# Designing a minibinder against a DUF3828 protein

The target is a DUF3828 domain-containing protein from Hymenobacter.

Target sequence: MKQLQGPFLGAALLLTACSGPQEAKTDTRAPASPSPPAVSPSGSPAATVRAFLTWYLQHQAPLNSLPVVPARMDEDTTQVYAVDFHAVEDYVRLLQSSGTVSPIYLQAHRRYFQQCADSLRAHPQTDGFVNGLDYDHILYTQAGDIQTQIVLRSQPTRVTVGADTAQVVYRFTEQQMSEGPNLAFSLAVEQGRWMITAVRPLE

Starting binder: MREVLRIFYFIIERLRKENVEPLLDELERALDEIPDSPLVREIREAIAATRAAKGKKRKQRKKIKELFDLLRQFYMEHYFNAQ

Nothing here is measured in a laboratory: all structures and binding outcomes are computational predictions.

## Helix 1 and the loop that follows it

Are the binder mutations E13Q, R16Q and F80K together a gain, a loss or a wash? A predicted loss against the baseline, the best design so far, which remains the starting binder. Binder F80, in helix 4, lies against target I146, Q149, I150 and R153, whereas K80 only grazes R153. In helix 1, Q13 keeps hydrogen bonds to target T141 and the Q142 backbone but loses one to Q147. In the loop, Q16 adds one to target Q142. Losing the ring's packing is a plausible cause, though no mutation is isolated.

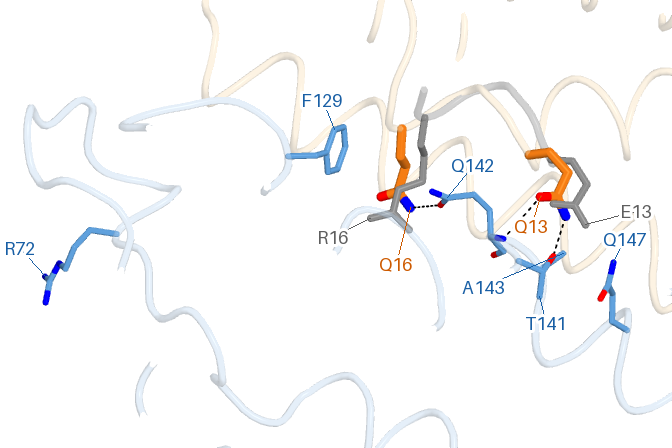
E13Q and R16Q near target F129, T141, Q142 and Q147, with old side chains gray, new ones orange and target residues blue. Throughout, dashed lines are the polar contacts of just the one model drawn; some don't hold up in repeat predictions, and the text doesn't count them.

How does a mutant carrying Y9A, E13N and R16N compare with the baseline? Its predicted binding falls far short. In the baseline, binder Y9 rests on target I146 and E179, binder Y9 and E13 both hydrogen-bond to target Q147, and R16 leans on target F129. Shorter side chains may fail to reach these partners, but the mutant cannot be placed reliably, so its contacts are unknown.

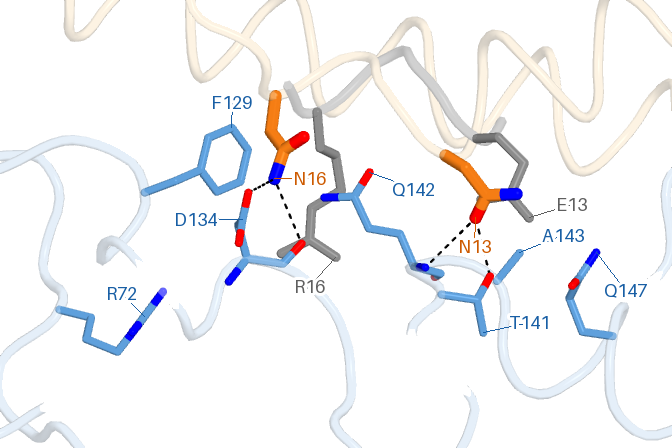
E13N and R16N, with target F129, D134, T141 and Q142.

## Helix 4

Do A48E, R61K and M76K compromise binding? No, they are a predicted improvement, and all three enter the baseline. Binder M76 touches target D145, I146 and Q149, while K76 concentrates on D145 and forms a salt bridge with it. Binder K61 keeps the arginine's contacts with target G128 and F129 without its close approach to the positive target R72. Either charge effect could help. Position 48, in helix 3, makes no lasting target contact before or after.

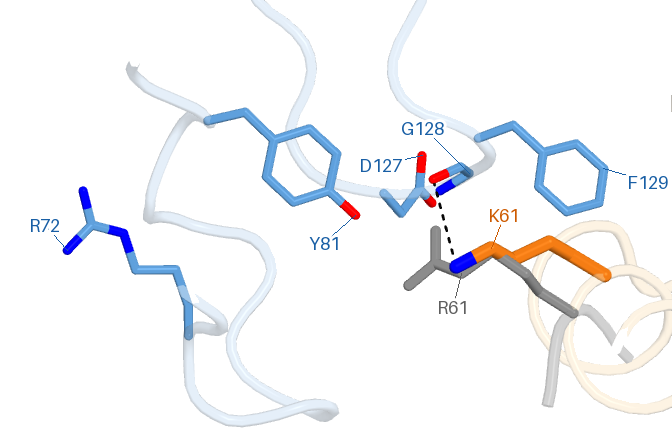
R61K beside target R72, G128 and F129.

Is F80I likely to harm binding? Yes, it is predicted to. The binder's phenylalanine spans target I146, Q149, I150 and R153. Isoleucine keeps only the packing against Q149, along with a hydrogen bond from its backbone to R153. This single mutation suggests that the broad ring matters because it reaches the target's two isoleucines, and that being hydrophobic is not enough.

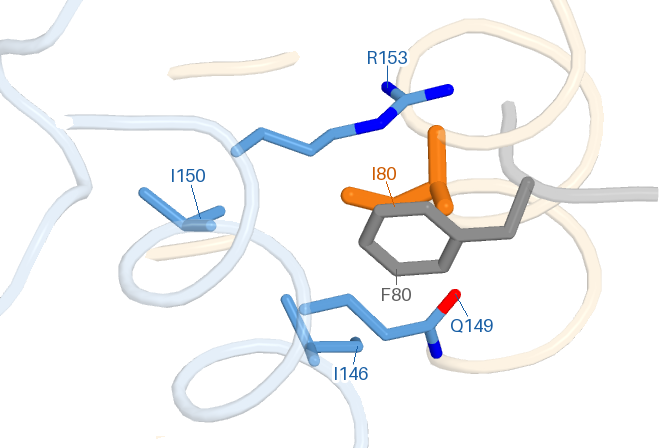
F80I facing target I146, Q149, I150 and R153.

## The face formed by helices 1 and 4

Is a binder with Y9N and R72N likely to gain or lose affinity? It is predicted to lose a great deal. Binder Y9 covers target I146, I150, S178 and E179 and hydrogen-bonds to Q147, but N9 hardly reaches Q147 and E179. Binder N72 still meets target I146 but lacks the arginine's salt bridge to D145. A large packing surface and a charge pair disappear together, so their costs cannot be separated.

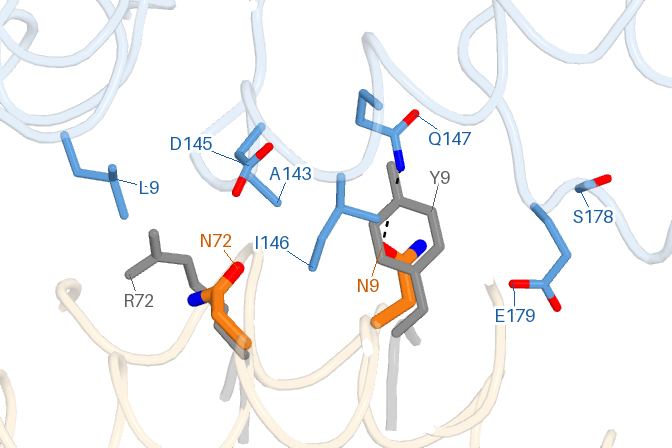
Y9N and R72N, with target D145, I146, Q147 and E179.

Good or bad for binding: R2I, E13G and R58K? Very bad, by prediction. Binder E13 hydrogen-bonds to target T141 and the Q142 backbone, while glycine, with no side chain, merely brushes Q142. Binder I2 stays against target M177 but gives up a hydrogen bond to the Q175 backbone. Position 58 trades packing against target T77 for a hydrogen bond to the D74 backbone. The emptied polar site at position 13 is a likely contributor.

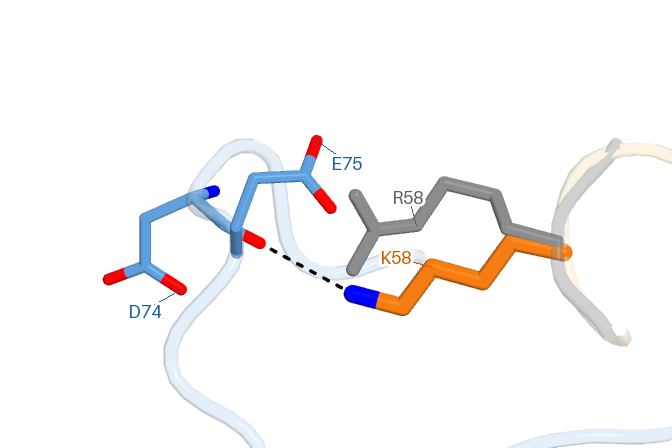
R58K near target D74 and E75, with the old binder laid onto the new pose.

Do I64L, Y79L and F80L add up to a gain, a loss or a wash? A large predicted loss. Binder L64 loses the isoleucine's steady contact with target F129, and L79 no longer lies on target M177. Binder L80 reaches target Q149 and R153 but misses I146 and I150, much as I80 does. All three replacements are hydrophobic, so shape and reach appear to be the problem.

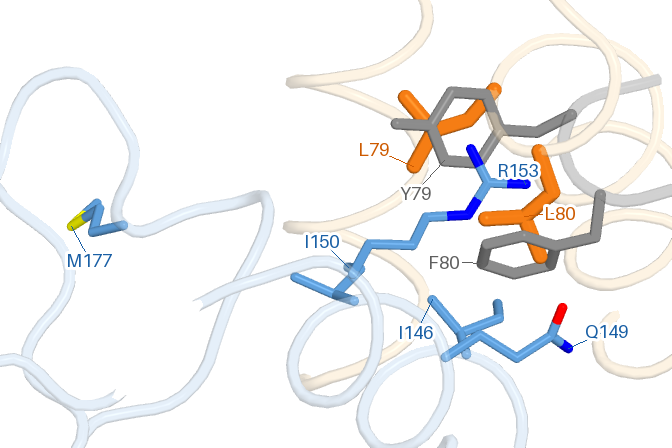
F80L and Y79L, with target I146, I150, R153 and M177.

Where does a mutant with E13N, R14Y and F80I stand against the baseline? Far below it in predicted binding. It replaces the binder glutamate bonded to target T141, the arginine that forms a salt bridge with target E179, and the ring over target I146 and I150. Its modelled placement is too uncertain to reveal new contacts. F80I is unfavorable alone, and the other mutations may add to that cost.

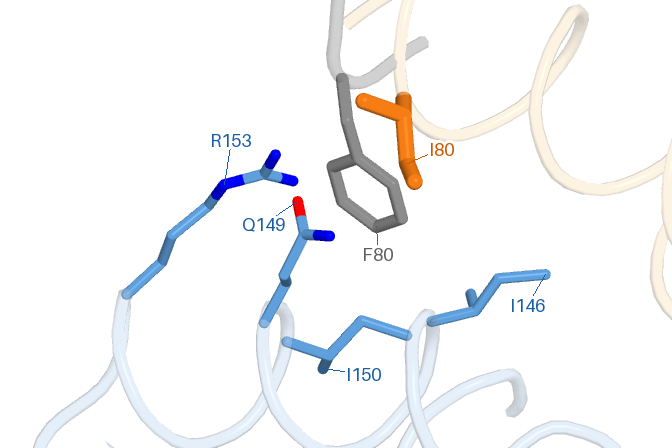
F80I, with target I146, Q149, I150 and R153.

## Around target Q142 and I146

Does F68Q compromise binding? No, predicted binding improves, and the mutation joins the baseline. Binder F68, in helix 4, presses a nonpolar ring against target Q142, whereas Q68 hydrogen-bonds to it. Helix 1 contacts also adjust: binder I12 meets target Q142, and Y9 and E13 gain hydrogen bonds to the target's E179 backbone and Q147, respectively, while some packing is lost. The gain belongs to this one mutation, probably because an amide better suits its polar neighbor.

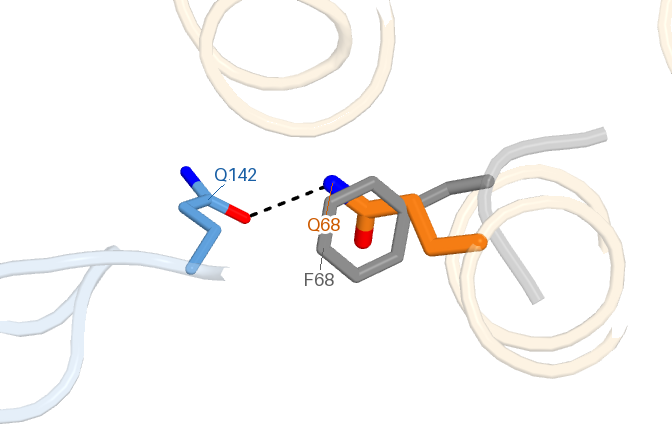
F68Q beside target Q142.

Are Y9F and Y75F likely to be harmful? No, they are predicted to be beneficial, and both are carried forward. Each removes a hydroxyl and keeps the ring. Binder F9 loses hydrogen bonds to target Q147 and the E179 backbone but nestles against A143, I146, Q147 and E179. Binder F75, in helix 4, loses its bond to target E179 yet still covers I146 and E179. Binder R72 also regains its salt bridge to target D145. Ring packing seems more important here than the hydroxyl bonds, though neither mutation is tested alone.

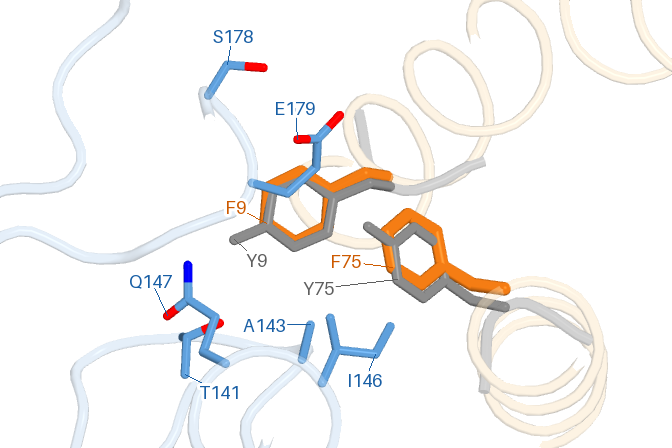
Y9F and Y75F, with target A143, I146, Q147 and E179.

Should F9K with R16N gain or lose affinity? It is expected to lose. Binder K9 hydrogen-bonds to target Q147 and the E179 backbone but abandons the ring's contacts with A143 and I146, and the salt bridge from binder R72 to target D145 goes too. Binder N16 keeps the loop's target partners and adds hydrogen bonds to D134. The extra polar bonds apparently do not repay the lost nonpolar packing.

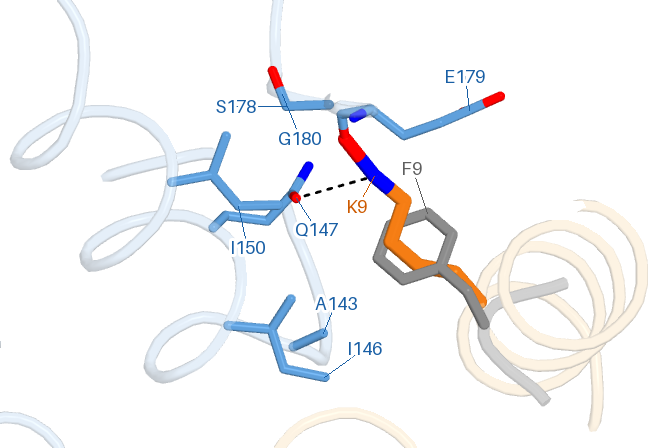
F9K among target A143, I146, Q147 and E179.

Are F9M and R16P good or bad for binding? Neither: the prediction is about the same, and the baseline stands. Binder M9 retains the ring's contacts with target A143, I146 and E179, dropping Q147. Binder P16 still touches target F129 and Q142, without the D134 contact or the hydrogen bond to Q142. A long nonpolar side chain seems able to stand in for the ring, at least in this pairing.

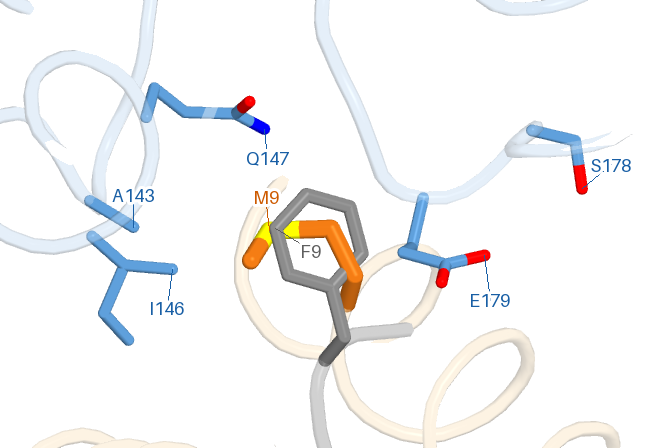
F9M among target A143, I146, Q147 and E179.

## The ends of helix 4

Gain, loss or wash for F75V with F80E? A heavy predicted loss. Binder V75 holds on to target I146 but no longer reaches E179. Binder E80 forms a salt bridge with target R153 in place of the ring's packing across I146, Q149, I150 and R153. Binder R72 also loses its salt bridge to target D145. The new charge pair looks like poor compensation for the surface that two rings cover.

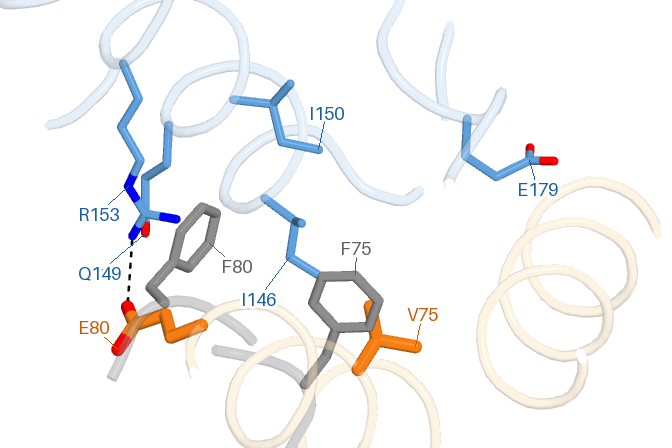
F80E and F75V, with target I146, I150, R153 and E179.

How does the E13R, K61G and F80Y mutant compare with the baseline? Its computed binding is much weaker. Binder R13 loses the hydrogen bonds to target T141 and Q142. Binder G61 loses the bond to the target G128 backbone and scarcely meets F129. Binder Y80 keeps target Q149 and R153 but leaves I146 and I150, perhaps because its hydroxyl fits that nonpolar patch poorly. With three sites disturbed, none can take the whole blame.

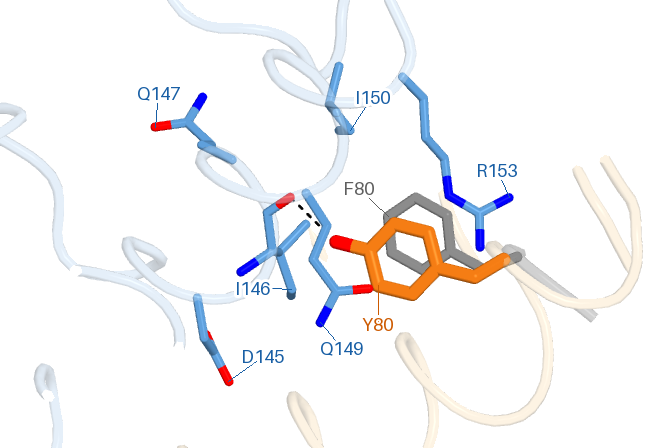
F80Y facing target I146, Q149, I150 and R153.

## The loop and helix 1 beside target T141 and Q142

Does R16A compromise binding? No, it is predicted to roughly match the baseline, which stays as it is. Binder R16 lies along target F129, D134 and Q142 and hydrogen-bonds to Q142, while alanine keeps only the F129 contact. The arginine's other contacts seem to bring little net benefit, which also fits the neutral mutant containing P16.

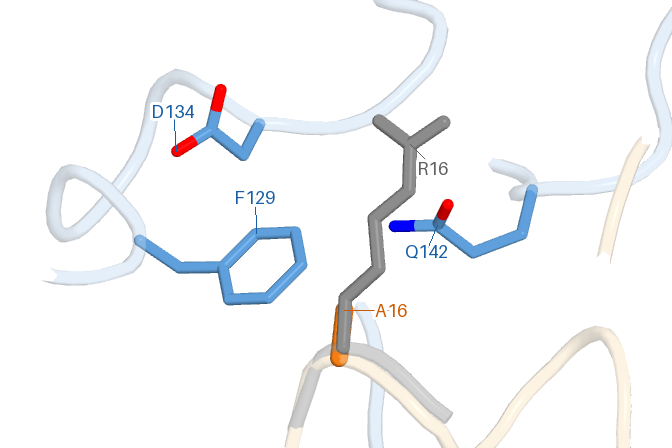
R16A beside target F129, D134 and Q142.

Are R6K, E13Q and F75Y likely to hurt binding? No, they are predicted to help, and this mutant becomes the baseline. Binder Y75 restores the hydrogen bond to target E179 while keeping its packing. Binder Q13 preserves bonds to target T141 and the Q142 backbone without needing a charge, and position 6 only skims target S178 and E179 either way. The contacts do not settle which mutation helps, especially as both F75 and Y75 appear in improved mutants.

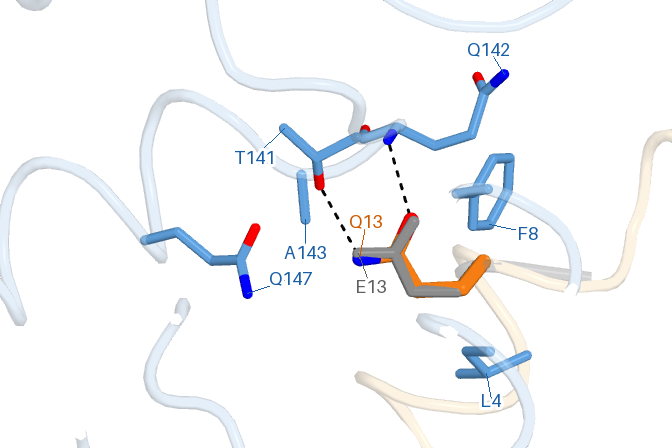
E13Q near target T141, Q142 and Q147.

Is a mutant with F10W, Q13N and F80Q likely to gain or lose affinity? It is predicted to lose sharply. Binder Q80 gives up the ring's packing and just grazes target R153. Binder W10 rests on target E179, whereas F10 only brushes target L4, and N13 still bonds to target T141 and Q142. The binder also shifts on the target, and its R2 and Y75 lose their polar links to target E179. The missing ring at position 80 fits earlier losses, but the shift blurs the cause.

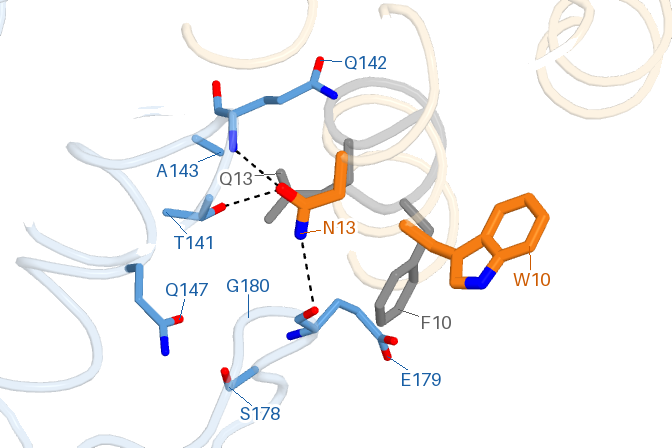
Q13N and F10W, with target T141, Q142 and E179.

## The whole interface

The best design is the baseline reached with R6K, E13Q and F75Y. Relative to the start, it carries R6K, Y9F, E13Q, A48E, R61K, F68Q and M76K, with position 75 back at tyrosine. Its predicted binding is far better than the starting binder's, and its interface is modelled with confidence.

Final binder: MREVLKIFFFIIQRLRKENVEPLLDELERALDEIPDSPLVREIREAIEATRAAKGKKRKQKKKIKELQDLLRQFYKEHYFNAQ

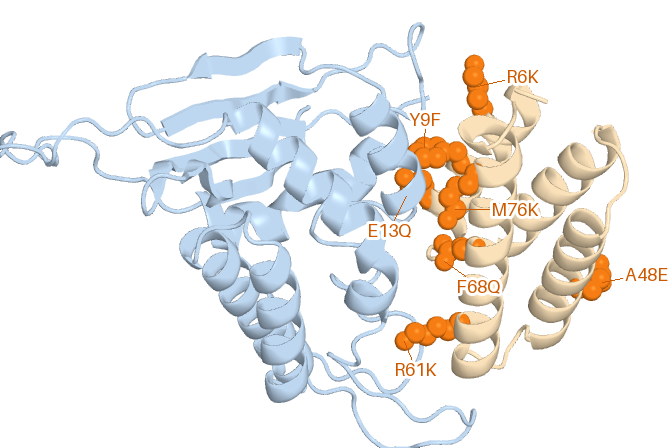
The final complex, with the target pale blue, the binder pale orange and side chains that differ from the start as orange spheres.

The predictions favor large, mostly nonpolar side chains around target I146 and I150. Phenylalanine at binder position 80 is the clearest case, since every mutant that replaces it fares worse. Position 75 suits phenylalanine or tyrosine, and position 9 suits either ring or methionine.

Around that patch, they favor matched polar partners: glutamine at binder position 68 for target Q142, and glutamine or glutamate at 13 for target T141 and Q142. Arginine at binder position 72 and lysine at 76 pair with target D145, while lysine at 61 fits against target G128 and F129. Of these, only position 68 is tested alone. Binder position 16 is comparatively forgiving.

The predictions argue against short or charged residues at position 9, against glycine, asparagine or arginine at 13, and against valine at 75, though that evidence comes from combined mutations. Above all, they disfavor giving up packing on the target's isoleucines in exchange for an extra hydrogen bond or salt bridge.